Target, a KTSC domain-containing protein from Flavobacteriales: MQNPNMPSSVIRKYFYKPELQILTIVYVSGAVYDYLDVPQQVFDDFRAAFSKGTYLNKNIKPNFCYEKRDDI

Starting antibody Fv, numbered sequentially along each chain: VH: QVQLQQSGAELVKPGASVKLSCKASGYNFTYVTLYWVKQRPGQGLEWIGEILVYNGTTNFNEKFKSKATLTVDKSSSTAYMQLSSLTSEDSAVYYCTRGPTFEYWGQGTLVTVSA VL: DIQMTQSPASLSVSVGETVTITCRASENIDDSLAWYQQKQGKSPQLLVYAASSLADGVPSRFSGSGSGTQYSLKINSLQSEDFGSYYCQHDSENTATFGGGTKLEIK

Predicted complex (target, then binder):
Amino acid sequence: MQNPNMPSSVIRKYFYKPELQILTIVYVSGAVYDYLDVPQQVFDDFRAAFSKGTYLNKNIKPNFCYEKRDDI
Amino acid sequence: QVQLQQSGAELVKPGASVKLSCKASGYNFTYVTLYWVKQRPGQGLEWIGEILVYNGTTNFNEKFKSKATLTVDKSSSTAYMQLSSLTSEDSAVYYCTRGPTFEYWGQGTLVTVSA
Amino acid sequence: DIQMTQSPASLSVSVGETVTITCRASENIDDSLAWYQQKQGKSPQLLVYAASSLADGVPSRFSGSGSGTQYSLKINSLQSEDFGSYYCQHDSENTATFGGGTKLEIK
Repeated sequence: MQNPNMPSSVIRKYFYKPELQILTIVYVSGAVYDYLDVPQQVFDDFRAAFSKGTYLNKNIKPNFCYEKRDDI
Repeated sequence: QVQLQQSGAELVKPGASVKLSCKASGYNFTYVTLYWVKQRPGQGLEWIGEILVYNGTTNFNEKFKSKATLTVDKSSSTAYMQLSSLTSEDSAVYYCTRGPTFEYWGQGTLVTVSA
Repeated sequence: DIQMTQSPASLSVSVGETVTITCRASENIDDSLAWYQQKQGKSPQLLVYAASSLADGVPSRFSGSGSGTQYSLKINSLQSEDFGSYYCQHDSENTATFGGGTKLEIK
């Protein structure tokens, strides 16, 4: 079930700041989200996933707080 | 190294329940999804369900929603699957495996349901 | 739910031959497909992920291809250790679905 406030699941790019444990997702829609307190292991699994969008929806969105960024 | 060690073979009677275990080592157990898979003798692989260890959220193959219960014990890094109301159709090898790559599988647990 | 139709169900071939196994999804799965090998009495082993990426340690005679709803696993110059069963698999938000399997037997 998709939350109506969630952006498109199609990921344009991503990057991870290990020292801060922040995973930033840039969606093809232009929306940018920071997922907080994301451990290195979760980022490594996300990067290795067969479908990064599926992994994000199943394993990151439900488990980690997020902040929408104002800058793109 | 990532390892999934499953509990030993079970011989059980029809109508009983059985609880299978899958102990993980070599990674942080809390942040993964564990999957359970059934394989009857000479048959293919059949997905039973999954559990997101972090919050206990489960998803099931419709066929198994009333048959299987998935739980985790984070303190022992162990996942469990309980199978209820056993029939001969439940006789199979049951595997646990770790997503997202499914590179790591347990060795399987044979369950034999016999009157 | 997404259904995976795998073919053929069995195949009898000789060492040295080239084999192709196919998997059809009921809808577009955007390369979210894996292939597994299972030798008798053993747990499955990952061969290919993301439709075409070879898992670590898998011989280059294996290759995956396809897009959309149609995917294939190819084994060039079959070796004796390649006999066994093969499965495709799609993982989604709500289901993980295996194909019916292909048993690869010695001719």

All structures and binding outcomes here were computed, not measured.

## Variant 1: heavy Thr33Ile/Leu52Asn

Heavy Thr33 hydrogen-bonded to target Asn59, while heavy Leu52 grazed target Lys58, Asn59 and Asn63. Introducing Thr33Ile/Leu52Asn decreased predicted affinity relative to the starting design. The variant could not be placed reliably on the target. Losing the threonine hydroxyl may have mattered, but neither mutation was tested alone.

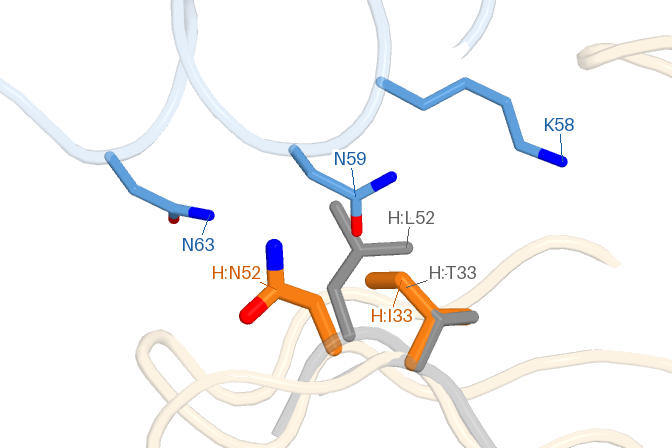
Heavy Thr33Ile/Leu52Asn overlaid on the earlier pose, with old side chains gray, new ones orange, and target Lys58, Asn59 and Asn63 blue. Throughout, dashed lines are the polar contacts of just the one model drawn; only those that persist from model to model count as bonds in the text.

## Variant 2: heavy Asn55Gly

Heavy Asn55, which only brushed target Pro62 and Asn63, became glycine. Predicted binding was about the same, and the starting design was kept. Glycine made no steady contact, and light Leu46 lost its packing against target Phe50. The asparagine apparently contributed little.

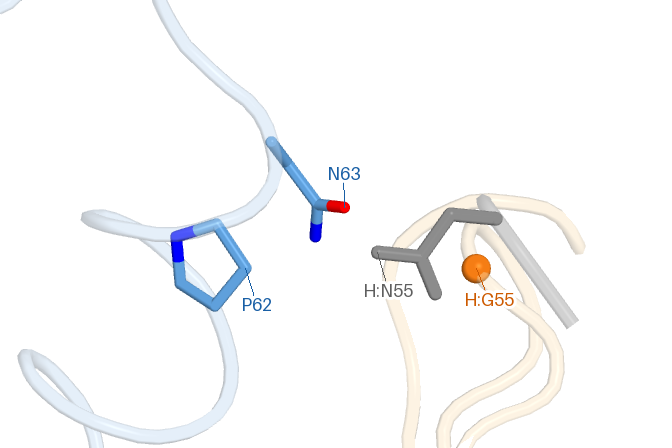
Heavy Asn55Gly beside target Pro62 and Asn63.

## Variant 3: heavy Thr101Glu

Heavy Thr101, in CDR-H3, rested against target Ala48 and Phe50. The Thr101Glu variant was a worse predicted binder than the best design so far. No dependable pose emerged, but this nonpolar patch probably offered little compensation for stripping water from a carboxylate.

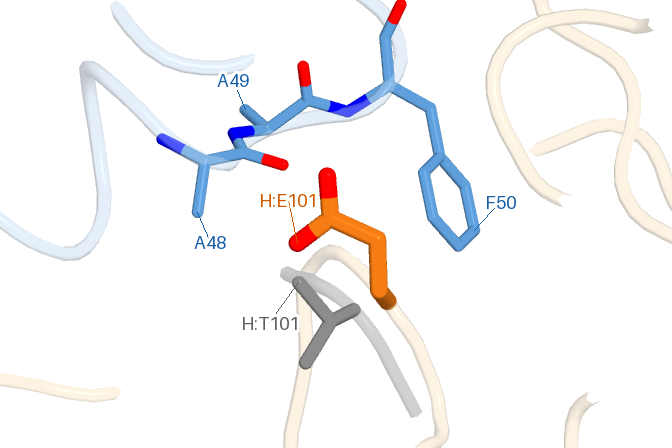
Heavy Thr101Glu overlaid on the earlier pose, with target Ala48, Ala49 and Phe50.

## Variant 4: heavy Asn55Val/light Ser92Ala

Heavy Asn55 skimmed target Pro62 and Asn63, and light Ser92 made a backbone hydrogen bond to target Lys58. With valine and alanine in their places, the target was expected to be held more weakly. The pose was uncertain, and since alanine could keep a backbone bond, the earlier contacts offered no clear explanation.

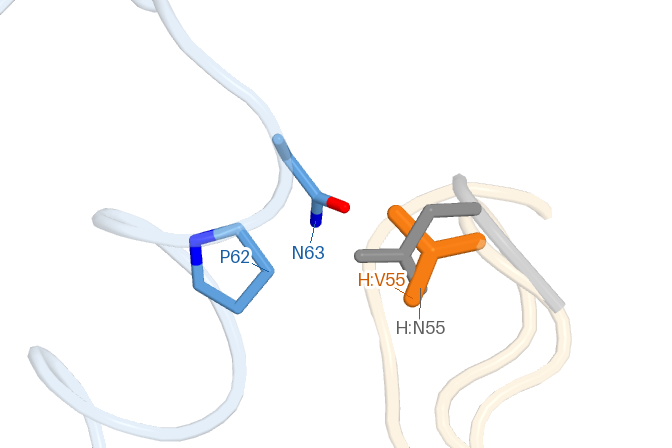
Heavy Asn55Val near target Pro62 and Asn63.

## Variant 5: heavy Tyr35Lys/Glu50Val

Both old residues engaged target Lys58, heavy Tyr35 through a hydrogen bond and heavy Glu50 through a salt bridge. Tyr35Lys/Glu50Val was predicted to destabilize the complex. No binding mode was resolved. Removing a negative charge and adding a positive one likely made the site inhospitable to the target's lysine.

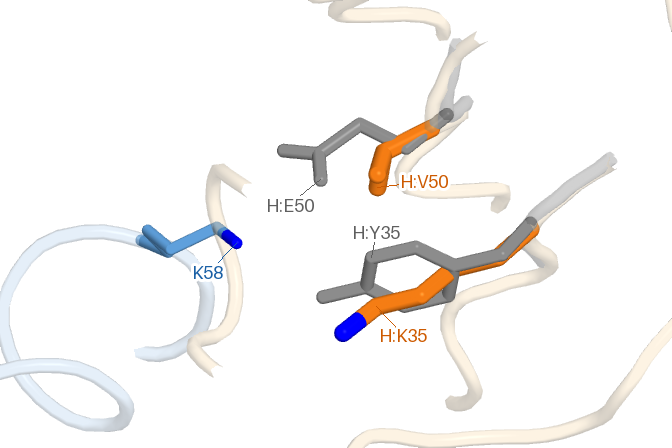
Heavy Tyr35Lys/Glu50Val overlaid on the earlier pose, with target Lys58.

## Variant 6: heavy Tyr54Leu/light Asp91Glu

Heavy Tyr54 lay against target Asn63, and light Asp91 formed a salt bridge with target Lys58. Introducing leucine and glutamate increased predicted affinity, and both were carried forward. Each kept its predecessor's contact, although light Ser92 lost its backbone bond to target Lys58. The longer acid may have reached the lysine more comfortably, or leucine may have fitted better; their effects were not separated.

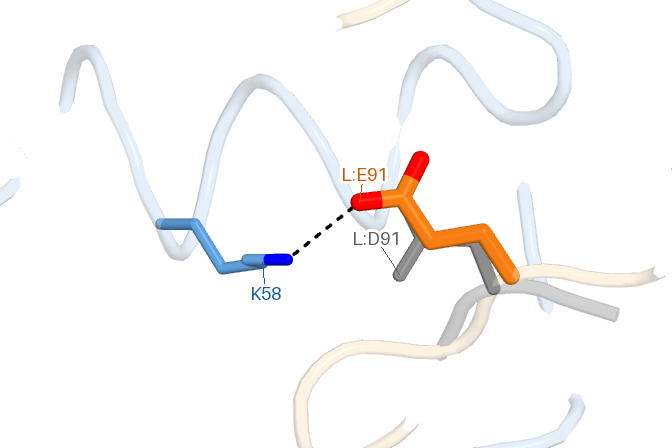
Light Asp91Glu beside target Lys58.

## Variant 7: heavy Asn55Ser/light Glu93Pro

Heavy Asn55 now hydrogen-bonded to target Asn63. Light Glu93 hydrogen-bonded to target Asn57 and packed against target Thr54, Asn57 and Lys58. When they became serine and proline, predicted binding declined sharply. No credible pose remained. Proline removed a polar side chain and may have distorted CDR-L3, though the serine could have contributed.

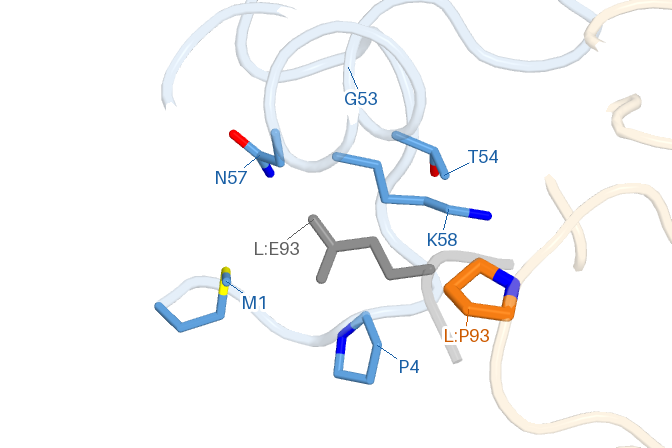
Light Glu93Pro overlaid on the earlier pose, with target Thr54, Asn57 and Lys58.

## Variant 8: light Tyr49Glu

Light Tyr49, a framework residue, pressed against target Phe50. The Tyr49Glu variant was a far worse predicted binder than the best design so far. Its placement was unreliable. The exchange probably deprived the target's phenyl ring of a hydrophobic partner and left a charge beside it.

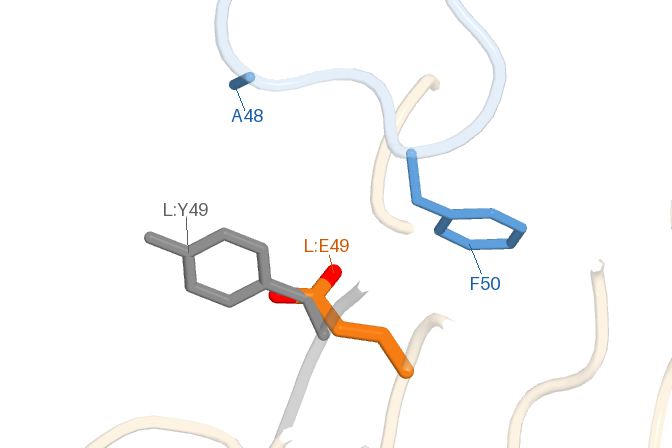
Light Tyr49Glu with target Ala48 and Phe50.

## Variant 9: heavy Tyr31Glu/Leu54Phe

Heavy Tyr31 covered target Pro39, Val42 and Phe64, while heavy Leu54 met target Asn63. With Tyr31Glu/Leu54Phe, the target was expected to be held much more weakly. The complex had no convincing arrangement. Glutamate facing a hydrophobic patch seemed the likelier cause, but the phenylalanine was not tested separately.

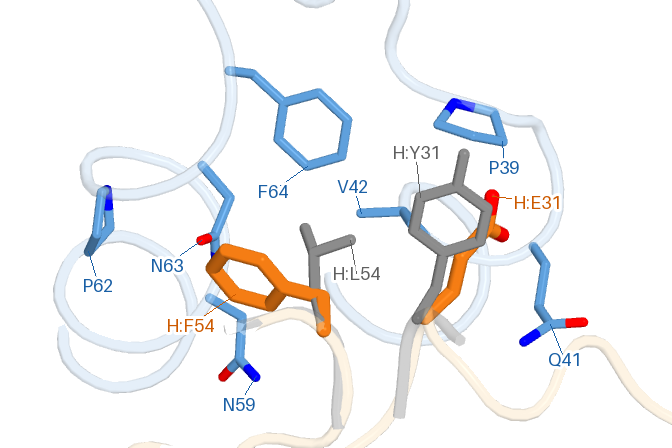
Heavy Tyr31Glu/Leu54Phe overlaid on the earlier pose, with target Pro39, Val42, Asn63 and Phe64.

## Variant 10: heavy Tyr27Lys/light Ser32Ile

Heavy Tyr27 lightly touched target Gln41, as light Ser32 did target Phe50 and Ser51. Substituting lysine and isoleucine was predicted to destabilize the complex. No trustworthy pose resulted. Isoleucine might have crowded target Phe50, but such marginal contacts did not establish a cause.

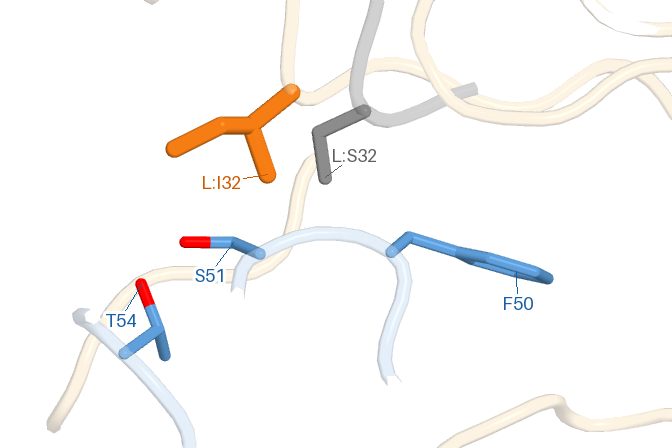
Light Ser32Ile near target Phe50, Ser51 and Thr54.

## Variant 11: heavy Val32Tyr/light Ile29Asp

Heavy Val32 grazed target Gln41 and Asp45, and light Ile29 had no lasting target contact. Introducing tyrosine and aspartate greatly decreased predicted affinity. New contacts could not be assigned. The tyrosine may have been too bulky, or the aspartate may have disturbed the packing that supported CDR-L1.

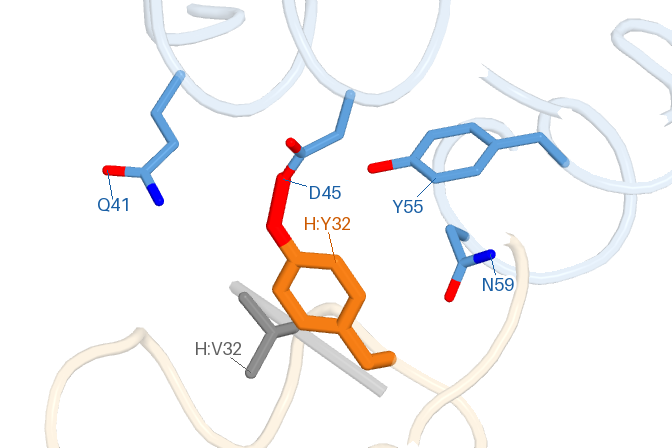
Heavy Val32Tyr with target Gln41, Asp45, Tyr55 and Asn59.

## Variant 12: heavy Gly99Asn

Heavy Gly99, a CDR-H3 residue without consistent target contact, became asparagine. Predicted binding improved, making this the best design so far. Heavy Asn99 packed against target Tyr55 and hydrogen-bonded to target Asn59. Target Lys58 also gained packing from heavy Leu52 and recovered its bond to the light Ser92 backbone. The amide apparently filled unused space while satisfying a polar partner.

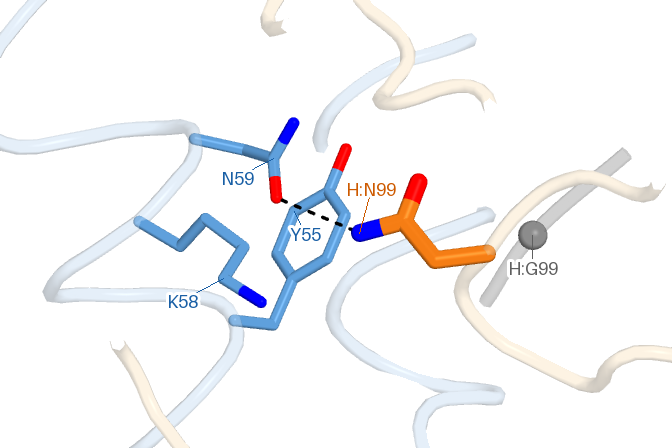
Heavy Gly99Asn with target Tyr55, Lys58 and Asn59.

## Variant 13: heavy Val32Ile

Heavy Val32 sat at the fringe of target Gln41, Asp45 and Asn59. The Val32Ile variant was a worse predicted binder than the best design so far. Isoleucine only brushed target Gln41 and Asn59. That small difference did not explain the decline, although limited room would fit both this result and the earlier tyrosine variant.

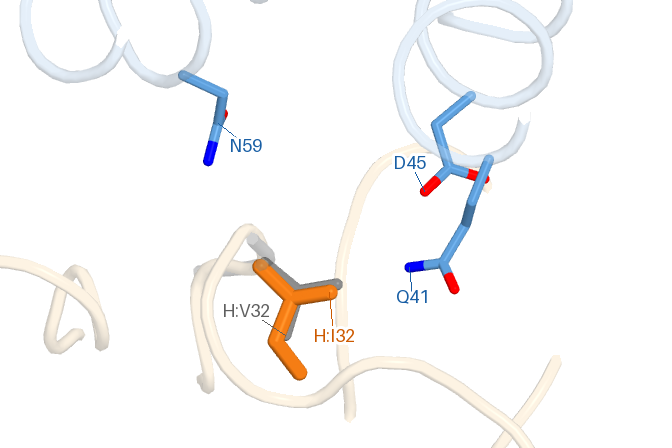
Heavy Val32Ile near target Gln41, Asp45 and Asn59.

## Variant 14: heavy Asn99Thr

Heavy Asn99 bridged target Tyr55 and Asn59. With Asn99Thr, the target was expected to be held more weakly. Threonine lost both contacts and merely grazed target Asp45. Target Lys58 lost its bonds to heavy Tyr35, light Ser92 and light Glu91, which packed against target Phe50 instead. The short, branched side chain probably lacked the amide's reach and unsettled the neighboring network.

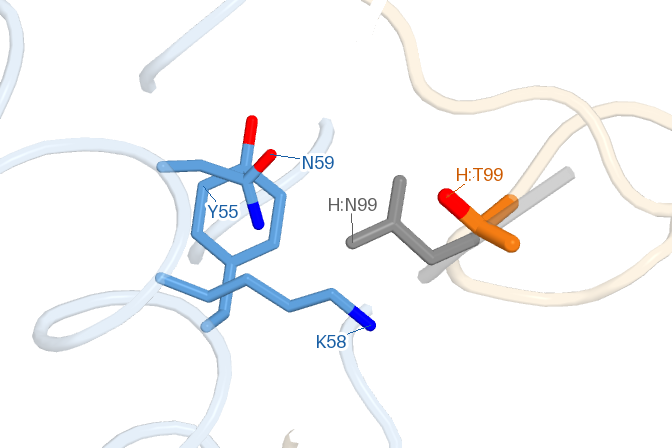
Heavy Asn99Thr with target Tyr55, Lys58 and Asn59.

## Variant 15: heavy Asn99His/light Asn94Asp

Heavy Asn99, the partner of target Tyr55 and Asn59, became histidine, while light Asn94, without stable target contact, became aspartate. Predicted binding declined. Histidine kept the packing but lost the hydrogen bond, and the aspartate remained unengaged. Light Glu91 again traded its salt bridge for packing against target Phe50, and light Ser92 lost its backbone bond. The resemblance to the threonine variant implicated histidine without isolating it.

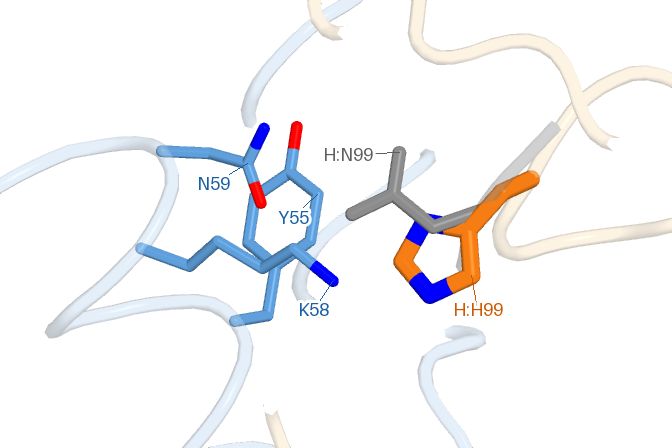
Heavy Asn99His with target Tyr55, Lys58 and Asn59.

## Variant 16: heavy Tyr31His

Heavy Tyr31 lay across target Pro39, Val42 and Phe64 and made a backbone hydrogen bond to target Asn59. Tyr31His was predicted to destabilize the complex severely. No reliable pose survived. Histidine, though aromatic, was probably too small and polar for this patch, consistent with the earlier glutamate variant.

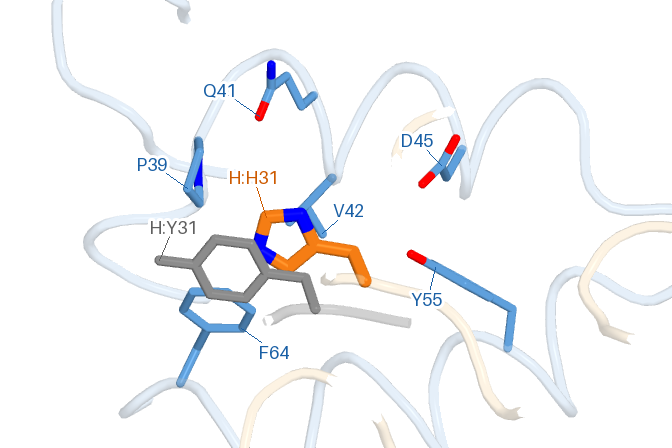
Heavy Tyr31His with target Pro39, Val42, Tyr55 and Phe64.

## Variant 17: heavy Arg98Leu/light Asn28Phe

Heavy Arg98 formed a salt bridge with target Asp45, whereas light Asn28 had no regular target partner. Introducing leucine and phenylalanine greatly decreased predicted affinity. The binding geometry was unresolved. Losing the charge pair was the most plausible cause, though the phenylalanine could not be excluded.

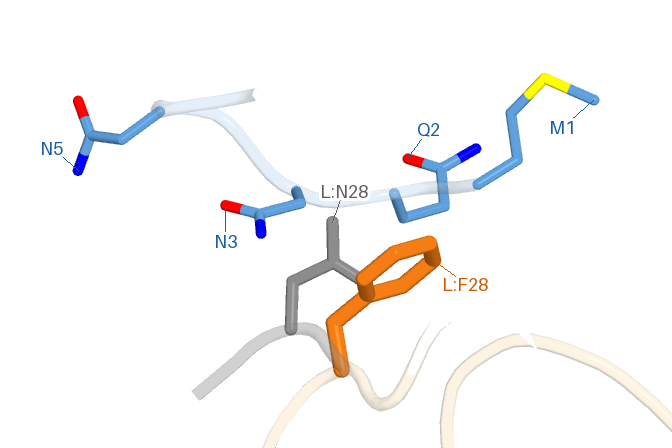
Light Asn28Phe with target Met1, Gln2, Asn3 and Asn5.

## Variant 18: heavy Tyr27Lys/Asn55Gln

Heavy Tyr27, now packed against target Gln41, became lysine, and heavy Asn55, skimming target Pro62 and Asn63, became glutamine. Predicted binding improved greatly, and both mutations were kept. Lysine retained the packing, while glutamine hydrogen-bonded to the target Lys58 backbone and rested against target Pro62. Heavy Asn28 gained a hydrogen bond to target Tyr55. Glutamine's extra reach plausibly helped, but neither mutation was isolated, and Tyr27Lys had also appeared in a variant with weaker predicted binding.

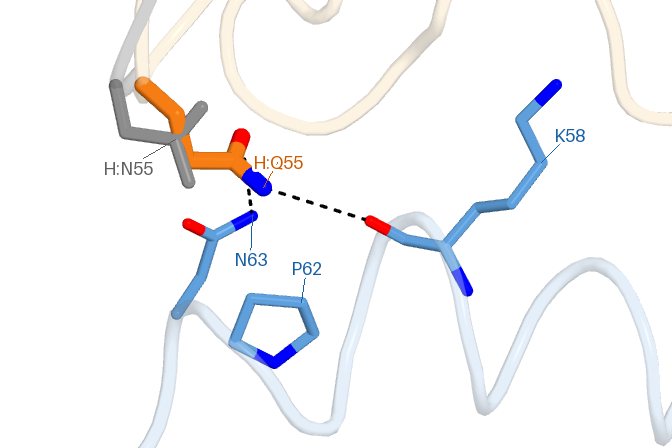
Heavy Asn55Gln with target Lys58, Pro62 and Asn63.

## The final design

Variant 18 was the best overall, carrying heavy Tyr27Lys/Tyr54Leu/Asn55Gln/Gly99Asn and light Asp91Glu. Its predicted binding was far better than the starting design's, with moderate confidence in the modelled interface.

Final sequence: VH: QVQLQQSGAELVKPGASVKLSCKASGKNFTYVTLYWVKQRPGQGLEWIGEILVLQGTTNFNEKFKSKATLTVDKSSSTAYMQLSSLTSEDSAVYYCTRNPTFEYWGQGTLVTVSA VL: DIQMTQSPASLSVSVGETVTITCRASENIDDSLAWYQQKQGKSPQLLVYAASSLADGVPSRFSGSGSGTQYSLKINSLQSEDFGSYYCQHESENTATFGGGTKLEIK

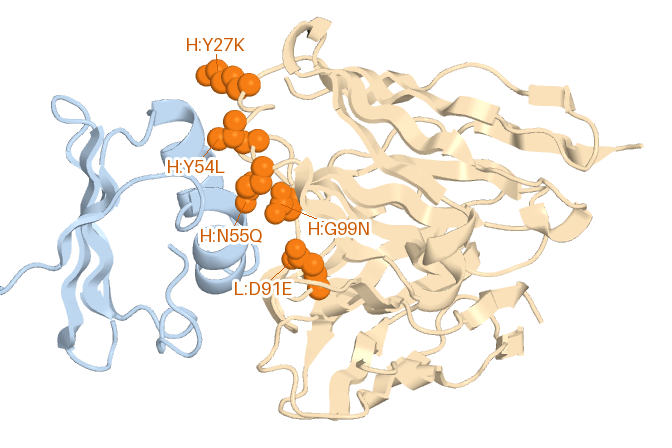
The final complex, with the target pale blue, the binder pale orange and the mutated side chains as orange spheres.

## What the predictions favored

The predictions favored acidic and polar partners around target Lys58: heavy Glu50 and light Glu91 for salt bridges, and heavy Tyr35 and the CDR-L3 backbone for hydrogen bonds. Nearby, light Glu93 engaged target Asn57, and heavy Thr33 and Asn99 engaged target Asn59. Asparagine at heavy 99 was the only improvement traced to a single mutation. Glutamine at heavy 55 and leucine at heavy 54 had support only from paired mutations.

The target's nonpolar patches favored large aromatic partners: heavy Tyr31 against target Val42 and Phe64, and light Tyr49, alongside heavy Phe102, against target Phe50. Target Asp45 appeared to need the positive charge of heavy Arg98.

The predictions argued against acids on those nonpolar patches, including at heavy 101, and against histidine at heavy 31 or side chains larger than valine at heavy 32. Less directly, they disfavored proline at light 93 and making the site around target Lys58 more positive.